# Nanobody variants against the bacterial toxin CcdB

Target, CcdB: MARYDVFRNAAPRGGRDTPFLLDVQADLLSSLCTRVVVPLRLASGIPRPARTLQPCFTVGGVDVVMDTPAIVGAPVGALGERVGSLAPDGAVILAAIDLLLTGA

Starting nanobody, numbered sequentially along the chain: EVQLQESGGGLVQAGGSLRLSCAASGSDFSKYRMGWYRQAPGKQREVVAVIYSNGNTFYVDSVKGRFTISRDNAKNTVYLQMNSLKPEDTAVYYCNVGGISGGLESEWGKGTLVTVSS

Folding the sequences together gives this model.
């Protein structure tokens, strides 16, 4: 698994509102038992996403919003099927995380 | 099958302007992020500008205020207007249409060379 990989959300409560999880953990740290992930929520659940903080993507034909304030550590065993990568959008993803953490 | 055709590259003097175009065919891309990336010799490919389906844009800091990305969904085309060009903008510029569609690949064009002479 690599940074910017996208996984199905395997959590019991997550599939309806948060279909995917975005891996944002550095590849150097891939041996850890956890991954830092950001929920990719259904766009209908966040109708006014904050422009830089909550970027929008299309994953498997589904419109989602990266819910950056909900960033969380997840056990590797809780991640579902890998569905692809948002690596081409890495700069946008990092800009959202930088805004959350530093205000810049 | 998705096909991307870049055009508009060339040799230009510093301070000049170029407009890149990328025409996409094979599907309806109105729902997908379109973007421009560049790679200078010996360097990794980096983002230049992207435009999302909702109209939001992102620019790398080094091009903000100088470059403008836009899209024409009727023509499935994304544009990059490059003004005030600098020698450090010299690179092969690639078009990418992306999102996770079927899981494994984003679509890349063949690239168009931009050379900015001092």
């Amino acid at each position: 698994m690599a940074r910017y990989d996208v996984f199905r959300n395997a959590a019991p409560r997550g599939g309806r509102d948060t279909p995917f999880l975005l891996d944002v953990q550095a590849d150097l740290l891939s041996s850890l038992c956890t991954r830092v992930v950001v929920p990719l929520r259904l766009a209908s659940g966040i109708p006014r996403p904050a422009r830089t903080l909550q970027p929008c993507f299309t994953v498997g034909g589904v419109d989602v919003v990266m819910d950056t304030p909900a960033i969380v550590g997840a056990p590797v065993g809780a991640l579902g099927e890998r569905v692809g990568s948002l690596a081409p959008d890495g700069a946008v993803i990092l800009a959202a995380i930088d805004l959350l953490l530093t205000g810049a | 099958e998705v096909q991307l055709q870049e055009s508009g590259g060339g040799l230009v003097q510093a301070g000049g302007s170029l407009r890149l175009s990328c025409a996409a065919s094979g599907s309806d891309f109105s729902k997908y992020r379109m973007g421009w990336y560049r790679q200078a010799p010996g360097k990794q490919r980096e983002v230049v500008a992207v435009i999302y389906s909702n109209g939001n844009t992102f620019y790398v800091d080094s091009v903000k205020g100088r470059f403008t990305i836009s899209r024409d969904n009727a023509k499935n085309t994304v544009y990059l207007q490059m003004n005030s060009l600098k020698p450090e903008d010299t690179a092969v510029y690639y078009c990418n249409v992306g999102g996770i569609s079927g899981g494994l690949e984003s679509e890349w064009g063949k690239g168009t060379l931009v050379t900015v002479s001092s």

All structures and changes in binding described here are computed predictions, not measurements.

## Trial 1

Carrying Ile100 to Asn, the binder is predicted to attach less firmly. In CDR3 of the parent sequence, Ile100 lies against target Val6, Val59, Gly84, Ser85 and Leu86, and its backbone hydrogen-bonds to those of Thr58 and Gly60. The variant cannot be placed reliably, perhaps because a polar amide suits this largely nonpolar patch poorly.

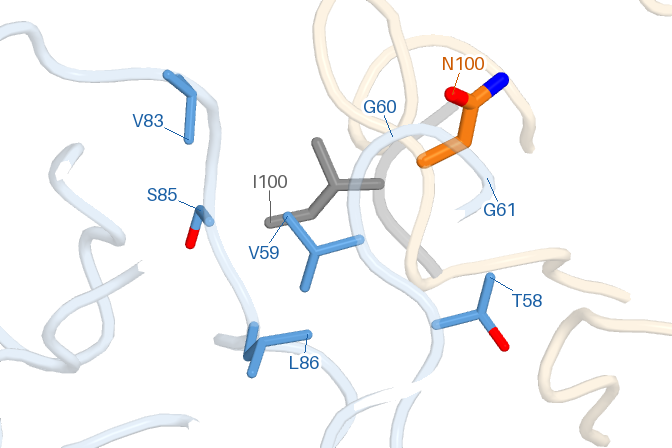
Ile100 to Asn near target Thr58, Val59 and Leu86, with the old side chain gray, the new one orange and target residues blue. Here and below, any dashes link polar atoms that lie close in one sampled model; the description keeps to bonds found in a majority of the models.

## Trial 2

Under Gly99 to Thr, the interface is expected to become weaker. This CDR3 glycine only grazes target Thr58, and the variant has no dependable binding pose. A branched side chain may restrict the backbone just before the hydrogen bonds made by binder residue 100.

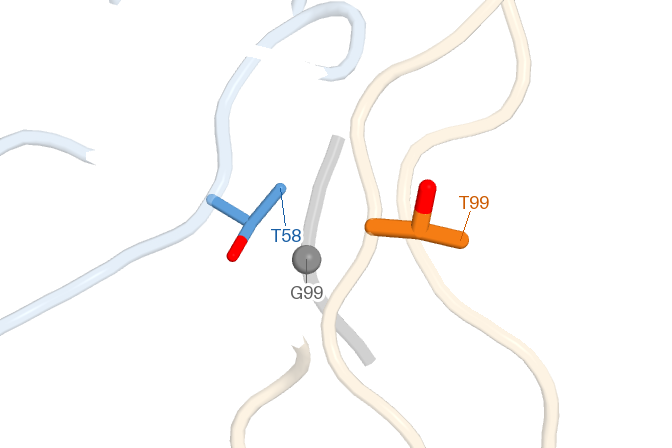
Gly99 to Thr, with target Thr58.

## Trial 3

The predicted effect of Gly103 to Val on binding is strongly negative. Gly103, also in CDR3, has no lasting contact with the target, yet the variant's position becomes uncertain. Lost contacts cannot explain this, although the loop may need a conformation that glycine adopts more easily than valine.

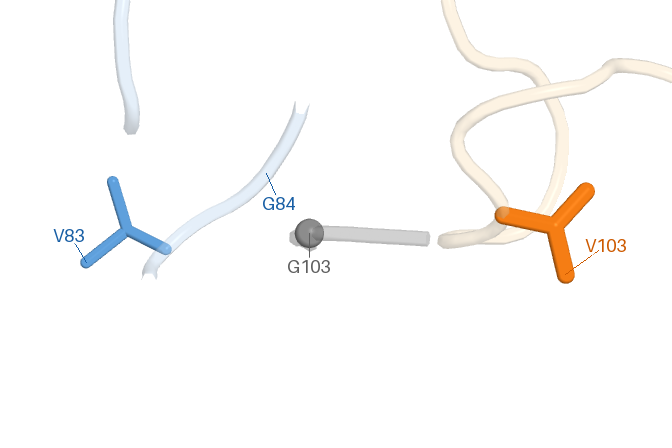
Gly103 to Val, with the variant laid onto the earlier design's pose near target Val83 and Gly84.

## Trial 4

The computed affinity of the Tyr52 to Leu variant, set against the parent sequence, comes out far behind. In CDR2, Tyr52 rests against target Phe57 and Val92 and hydrogen-bonds to Asp89. Leucine offers neither the aromatic face nor the hydroxyl, which may be why no convincing complex emerges.

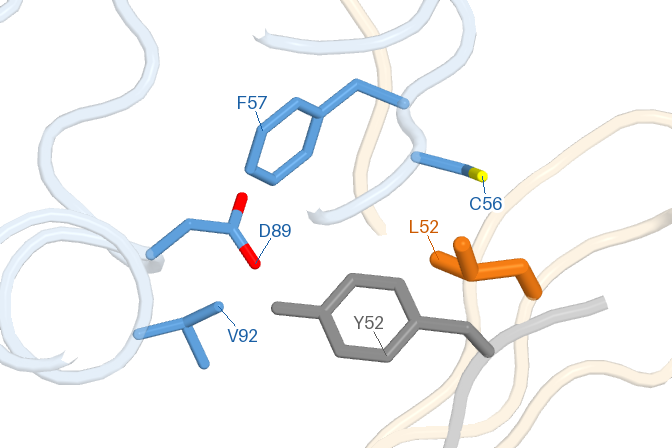
Tyr52 to Leu, with target Phe57, Asp89 and Val92.

## Trial 5

The variant with Lys31 to Glu and Tyr32 to Phe is predicted to bind much less avidly than the parent sequence. Both CDR1 residues originally meet target Thr58, Lys31 through a backbone hydrogen bond and Tyr32 through packing. The variant has no reliable pose, and the charge reversal cannot be separated from the loss of the hydroxyl.

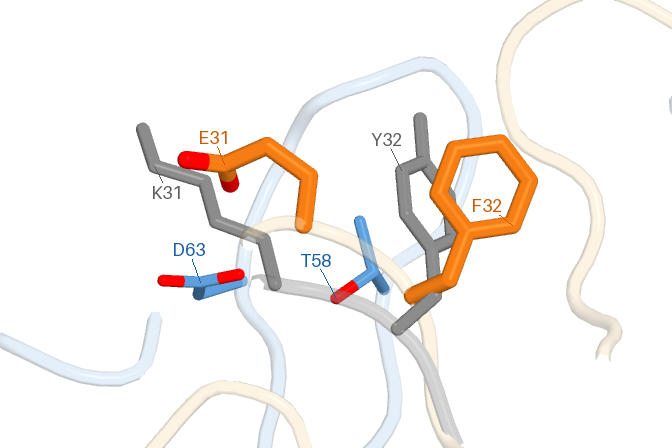
Lys31 to Glu and Tyr32 to Phe, with target Thr58 and Asp63.

## Trial 6

Carrying Tyr52 to Leu and Leu104 to Val, the binder is expected to attach less firmly. Leu104, in CDR3, has no persistent target contact to lose, whereas Tyr52 again gives up its ring and its hydrogen bond to target Asp89. The decline is smaller than with Leu52 alone, but both poses are too uncertain to show why.

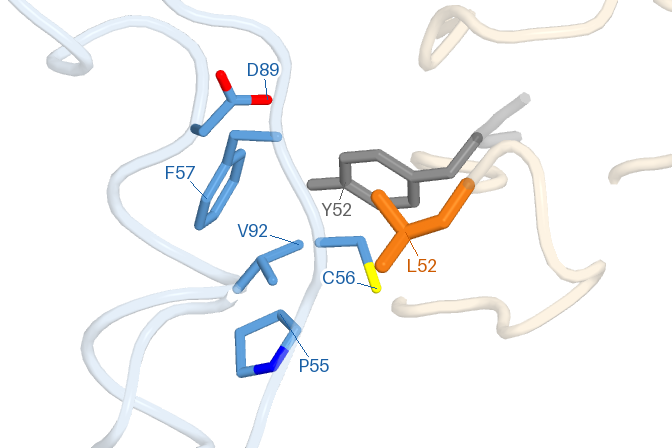
Tyr52 to Leu, with target Cys56, Phe57, Asp89 and Val92.

## Trial 7

Under Asn54 to Tyr and Thr57 to Tyr, the modelled interface becomes neither appreciably stronger nor weaker. In CDR2, Tyr54 settles against target Cys56, which the asparagine only brushes, while Tyr57 loses the threonine's faint contact with target Arg51. The changes may offset each other, or both may matter little. Neither is retained.

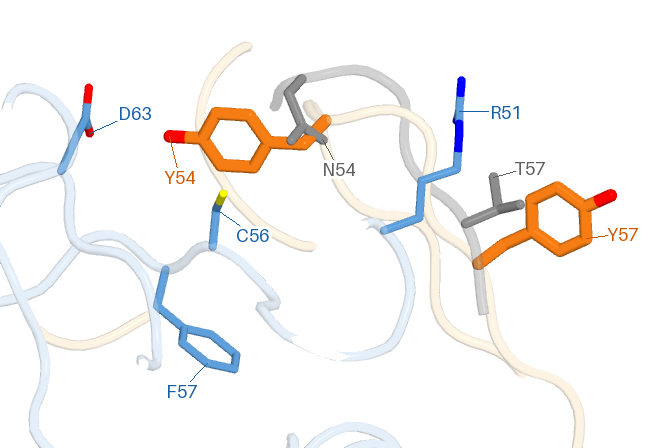
Asn54 to Tyr and Thr57 to Tyr, with target Arg51, Cys56 and Phe57.

## Trial 8

The predicted effect of Leu104 to Lys on binding is positive. Neither side chain touches the target consistently, so contacts at this position do not account for the gain. Lysine may be better suited to solvent exposure or may subtly alter CDR3. Lys104 enters the parent sequence.

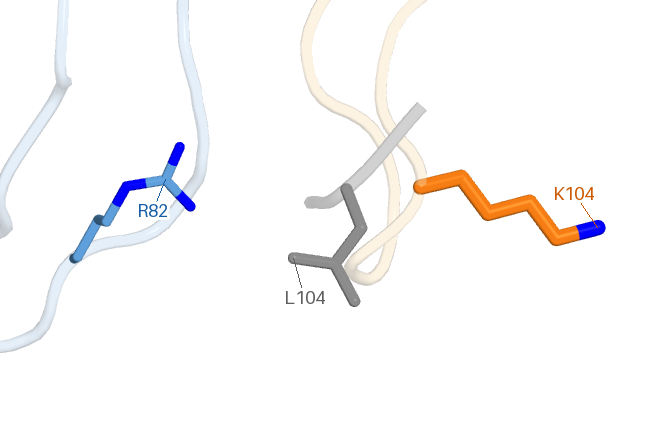
Leu104 to Lys, with target Arg82.

## Trial 9

The computed affinity of the Ser101 to Gly variant, set against the parent sequence, comes out ahead. In CDR3, Ser101 skims target Gly60, and glycine extends this light contact to Gly61 and Val83. Elsewhere, binder Ile100 loses contact with target Val83, and binder Glu105 loses a salt bridge to target Arg82. A gain despite these losses suggests that backbone freedom helps the loop settle. Gly101 is carried forward.

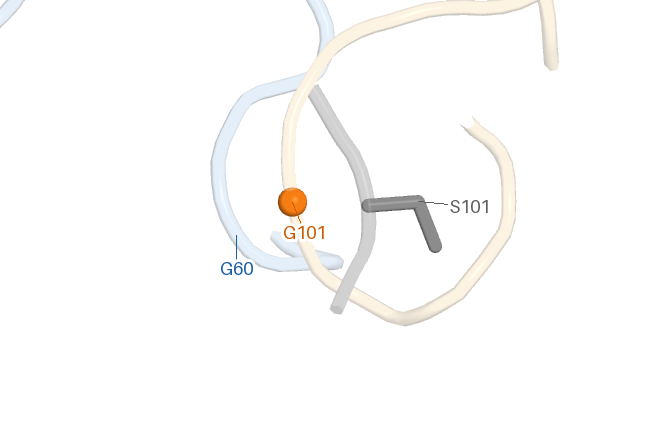
Ser101 to Gly, with target Gly60.

## Trial 10

The variant with Asn56 to Phe and Ile100 to Ala is predicted to bind much more avidly than the parent sequence. In CDR2, Asn56 scarcely reaches target Arg51, whereas the phenylalanine ring lies against both Arg51 and Val92, plausibly burying more nonpolar surface.

Binder Ala100 gives up target Val6 but still contacts Val59, Gly84, Ser85 and Leu86. Its backbone bonds to both Thr58 and Gly60, where Ile100 in the parent sequence bonds only to Gly60. Either replacement could drive the gain, and both are kept.

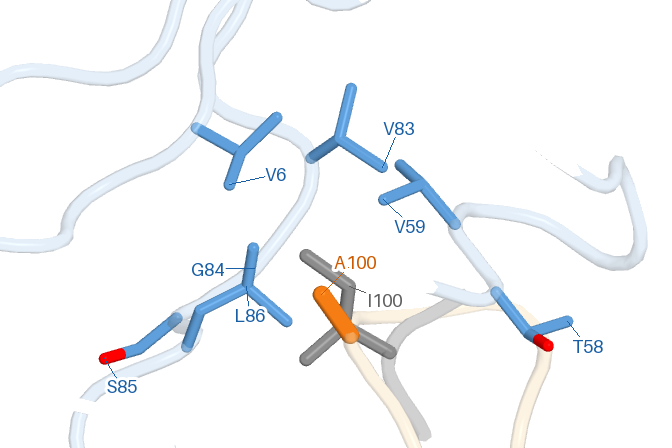
Ile100 to Ala, with target Val6, Thr58, Val59, Gly84, Ser85 and Leu86.

## Trial 11

Carrying Ala100 to Val, the binder is expected to attach less firmly. Valine preserves both backbone hydrogen bonds and all of alanine's packing, and adds target Val83. The contacts therefore do not explain the decline, though the branched side chain may fit less comfortably.

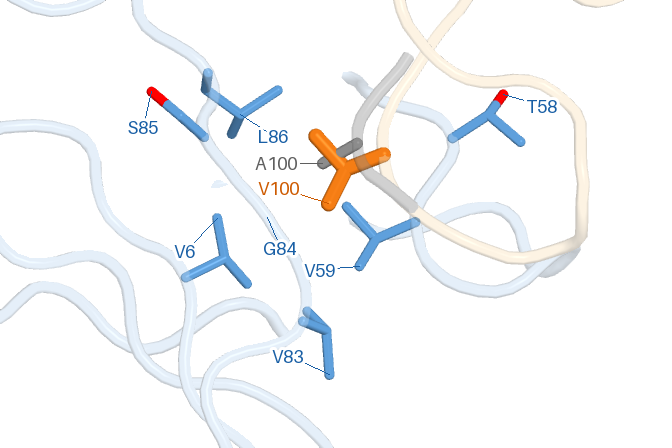
Ala100 to Val, with target Thr58, Val59, Val83 and Leu86.

## Trial 12

Under Phe56 to Gln and Ala100 to Leu, the interface is predicted to become much weaker. Gln56 trades the ring's packing against target Arg51 and Val92 for a hydrogen bond to the Arg51 backbone. Leu100 loses both backbone bonds and keeps only a slight contact with target Gly60. Binder Glu105 gains a salt bridge to target Arg82 and contact with Gly84, apparently too little to compensate. The loss cannot be assigned to either replacement alone.

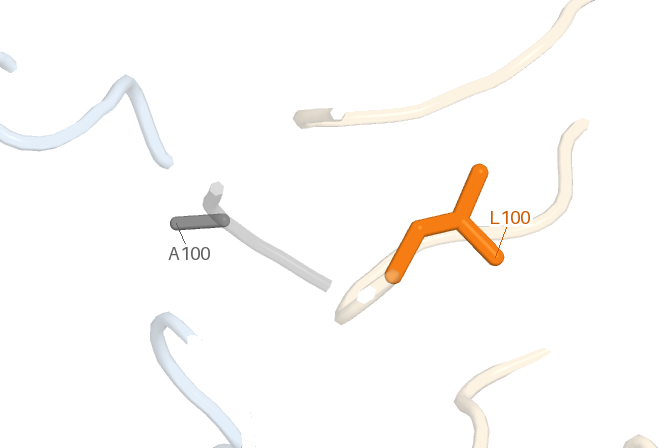
Ala100 to Leu, with the old binder laid onto the new pose and no target residue close enough to draw.

## Trial 13

The computed effect of Gly101 to Pro on binding is strongly negative. Glycine's light contacts with target Gly60, Val83 and Gly84 vanish. Binder Ala100 loses its backbone bond to target Thr58, Phe56 leaves Val92, and Tyr52 no longer rests against Asp89. Binder Glu105 gains a salt bridge to target Arg82 and contacts with Gly84 and Ser85. Proline's rigid backbone probably reshapes CDR3 and shifts the wider interface.

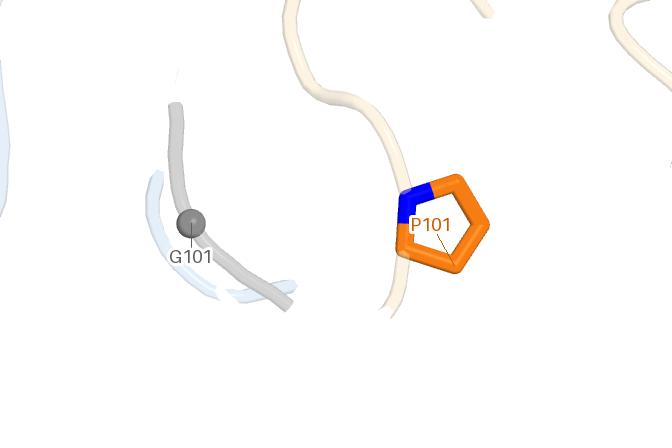
Gly101 to Pro, with the old binder laid onto the new pose and no target residue close enough to draw.

## Trial 14

The predicted affinity of the variant with Lys31 to Asp and Phe56 to Leu comes out far behind that of the parent sequence. Lys31 now only grazes target Thr58, while Phe56 covers Arg51 and Val92. The variant cannot be positioned with confidence. The loss of the ring, the new negative charge or both could be responsible.

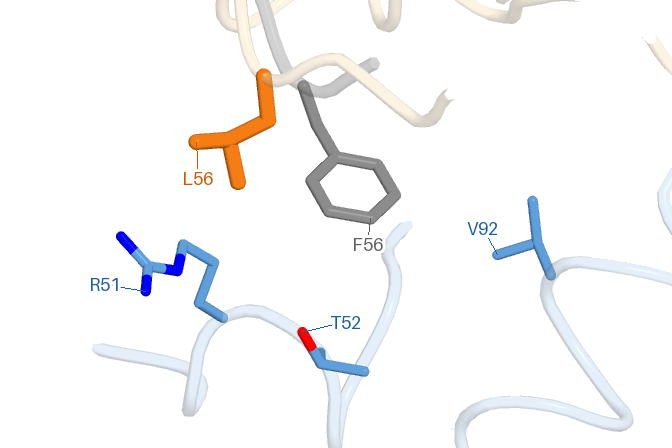
Phe56 to Leu, with target Arg51, Thr52 and Val92.

## Trial 15

The Tyr52 to Val variant is expected to bind far less avidly than the parent sequence. Tyrosine contacts target Phe57, Asp89 and Val92 and hydrogen-bonds to Asp89, whereas valine yields no trustworthy pose. As with leucine, a shorter aliphatic side chain seems unable to stand in for the ring and hydroxyl.

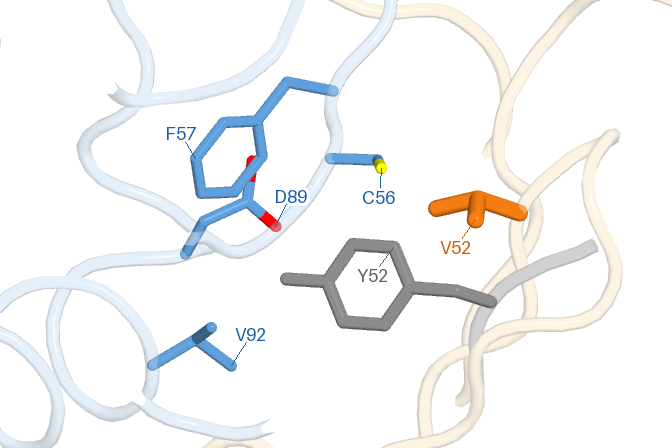
Tyr52 to Val, with target Phe57, Asp89 and Val92.

## Trial 16

Carrying Lys31 to Ile, the binder is predicted to attach less firmly. Isoleucine forms a backbone hydrogen bond to target Thr58, which lysine only brushes, but binder Phe56 loses contact with target Val92. A small shift of the binder may cost more than the new bond provides.

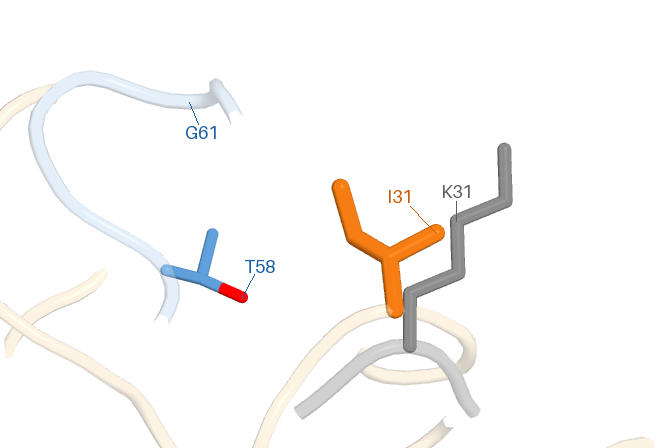
Lys31 to Ile, with target Thr58 and Gly61.

## The final design

The best design is that of trial 10, combining Asn56 to Phe, Ile100 to Ala, Ser101 to Gly and Leu104 to Lys. Its interface is modelled with confidence, and its predicted binding is far better than that of the starting nanobody.

Final sequence: EVQLQESGGGLVQAGGSLRLSCAASGSDFSKYRMGWYRQAPGKQREVVAVIYSNGFTFYVDSVKGRFTISRDNAKNTVYLQMNSLKPEDTAVYYCNVGGAGGGKESEWGKGTLVTVSS

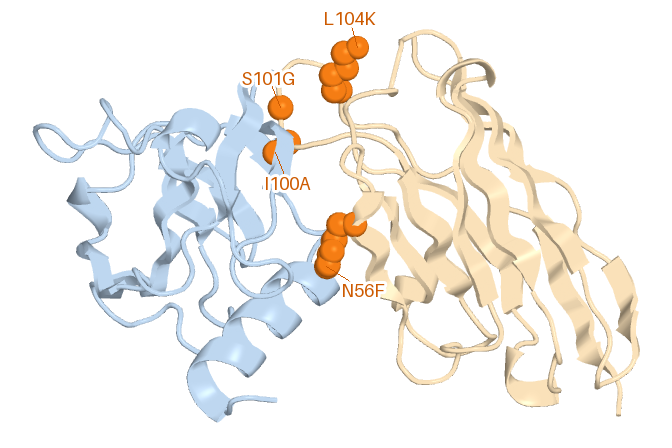
The final complex, with the target pale blue, the binder pale orange and side chains that differ from the start as orange spheres.

## What the predictions favor against CcdB

The predictions favor aromatic CDR2 residues around target Val92. Binder Tyr52 pairs ring packing with a hydrogen bond to target Asp89, and Phe58 covers Ala91 and Val92. Phe56 spans target Arg51 and Val92, although it is never tested alone.

In CDR3, they favor a small nonpolar residue at 100, with its backbone bonded to target Thr58 and Gly60 and its side chain near Val59 and Leu86. Glycine is preferred at binder positions 99, 101 and 103, and lysine over leucine at 104.

Other contacts complete the modelled interface without being individually tested. Binder Arg33 forms a salt bridge with target Asp89, and Arg33, Tyr37 and Asn96 surround Pro88. Binder Val47 meets target Ala91, Tyr32 meets Thr58, and Glu105 hydrogen-bonds to the Ser85 backbone.

The predictions disfavor aliphatic residues at binder position 52, asparagine or valine at 100, and branched or rigid replacements for these CDR3 glycines. No tested variant replacing Lys31 improves on its parent sequence. An added contact is not enough in itself, since several variants gain one while their predicted binding weakens.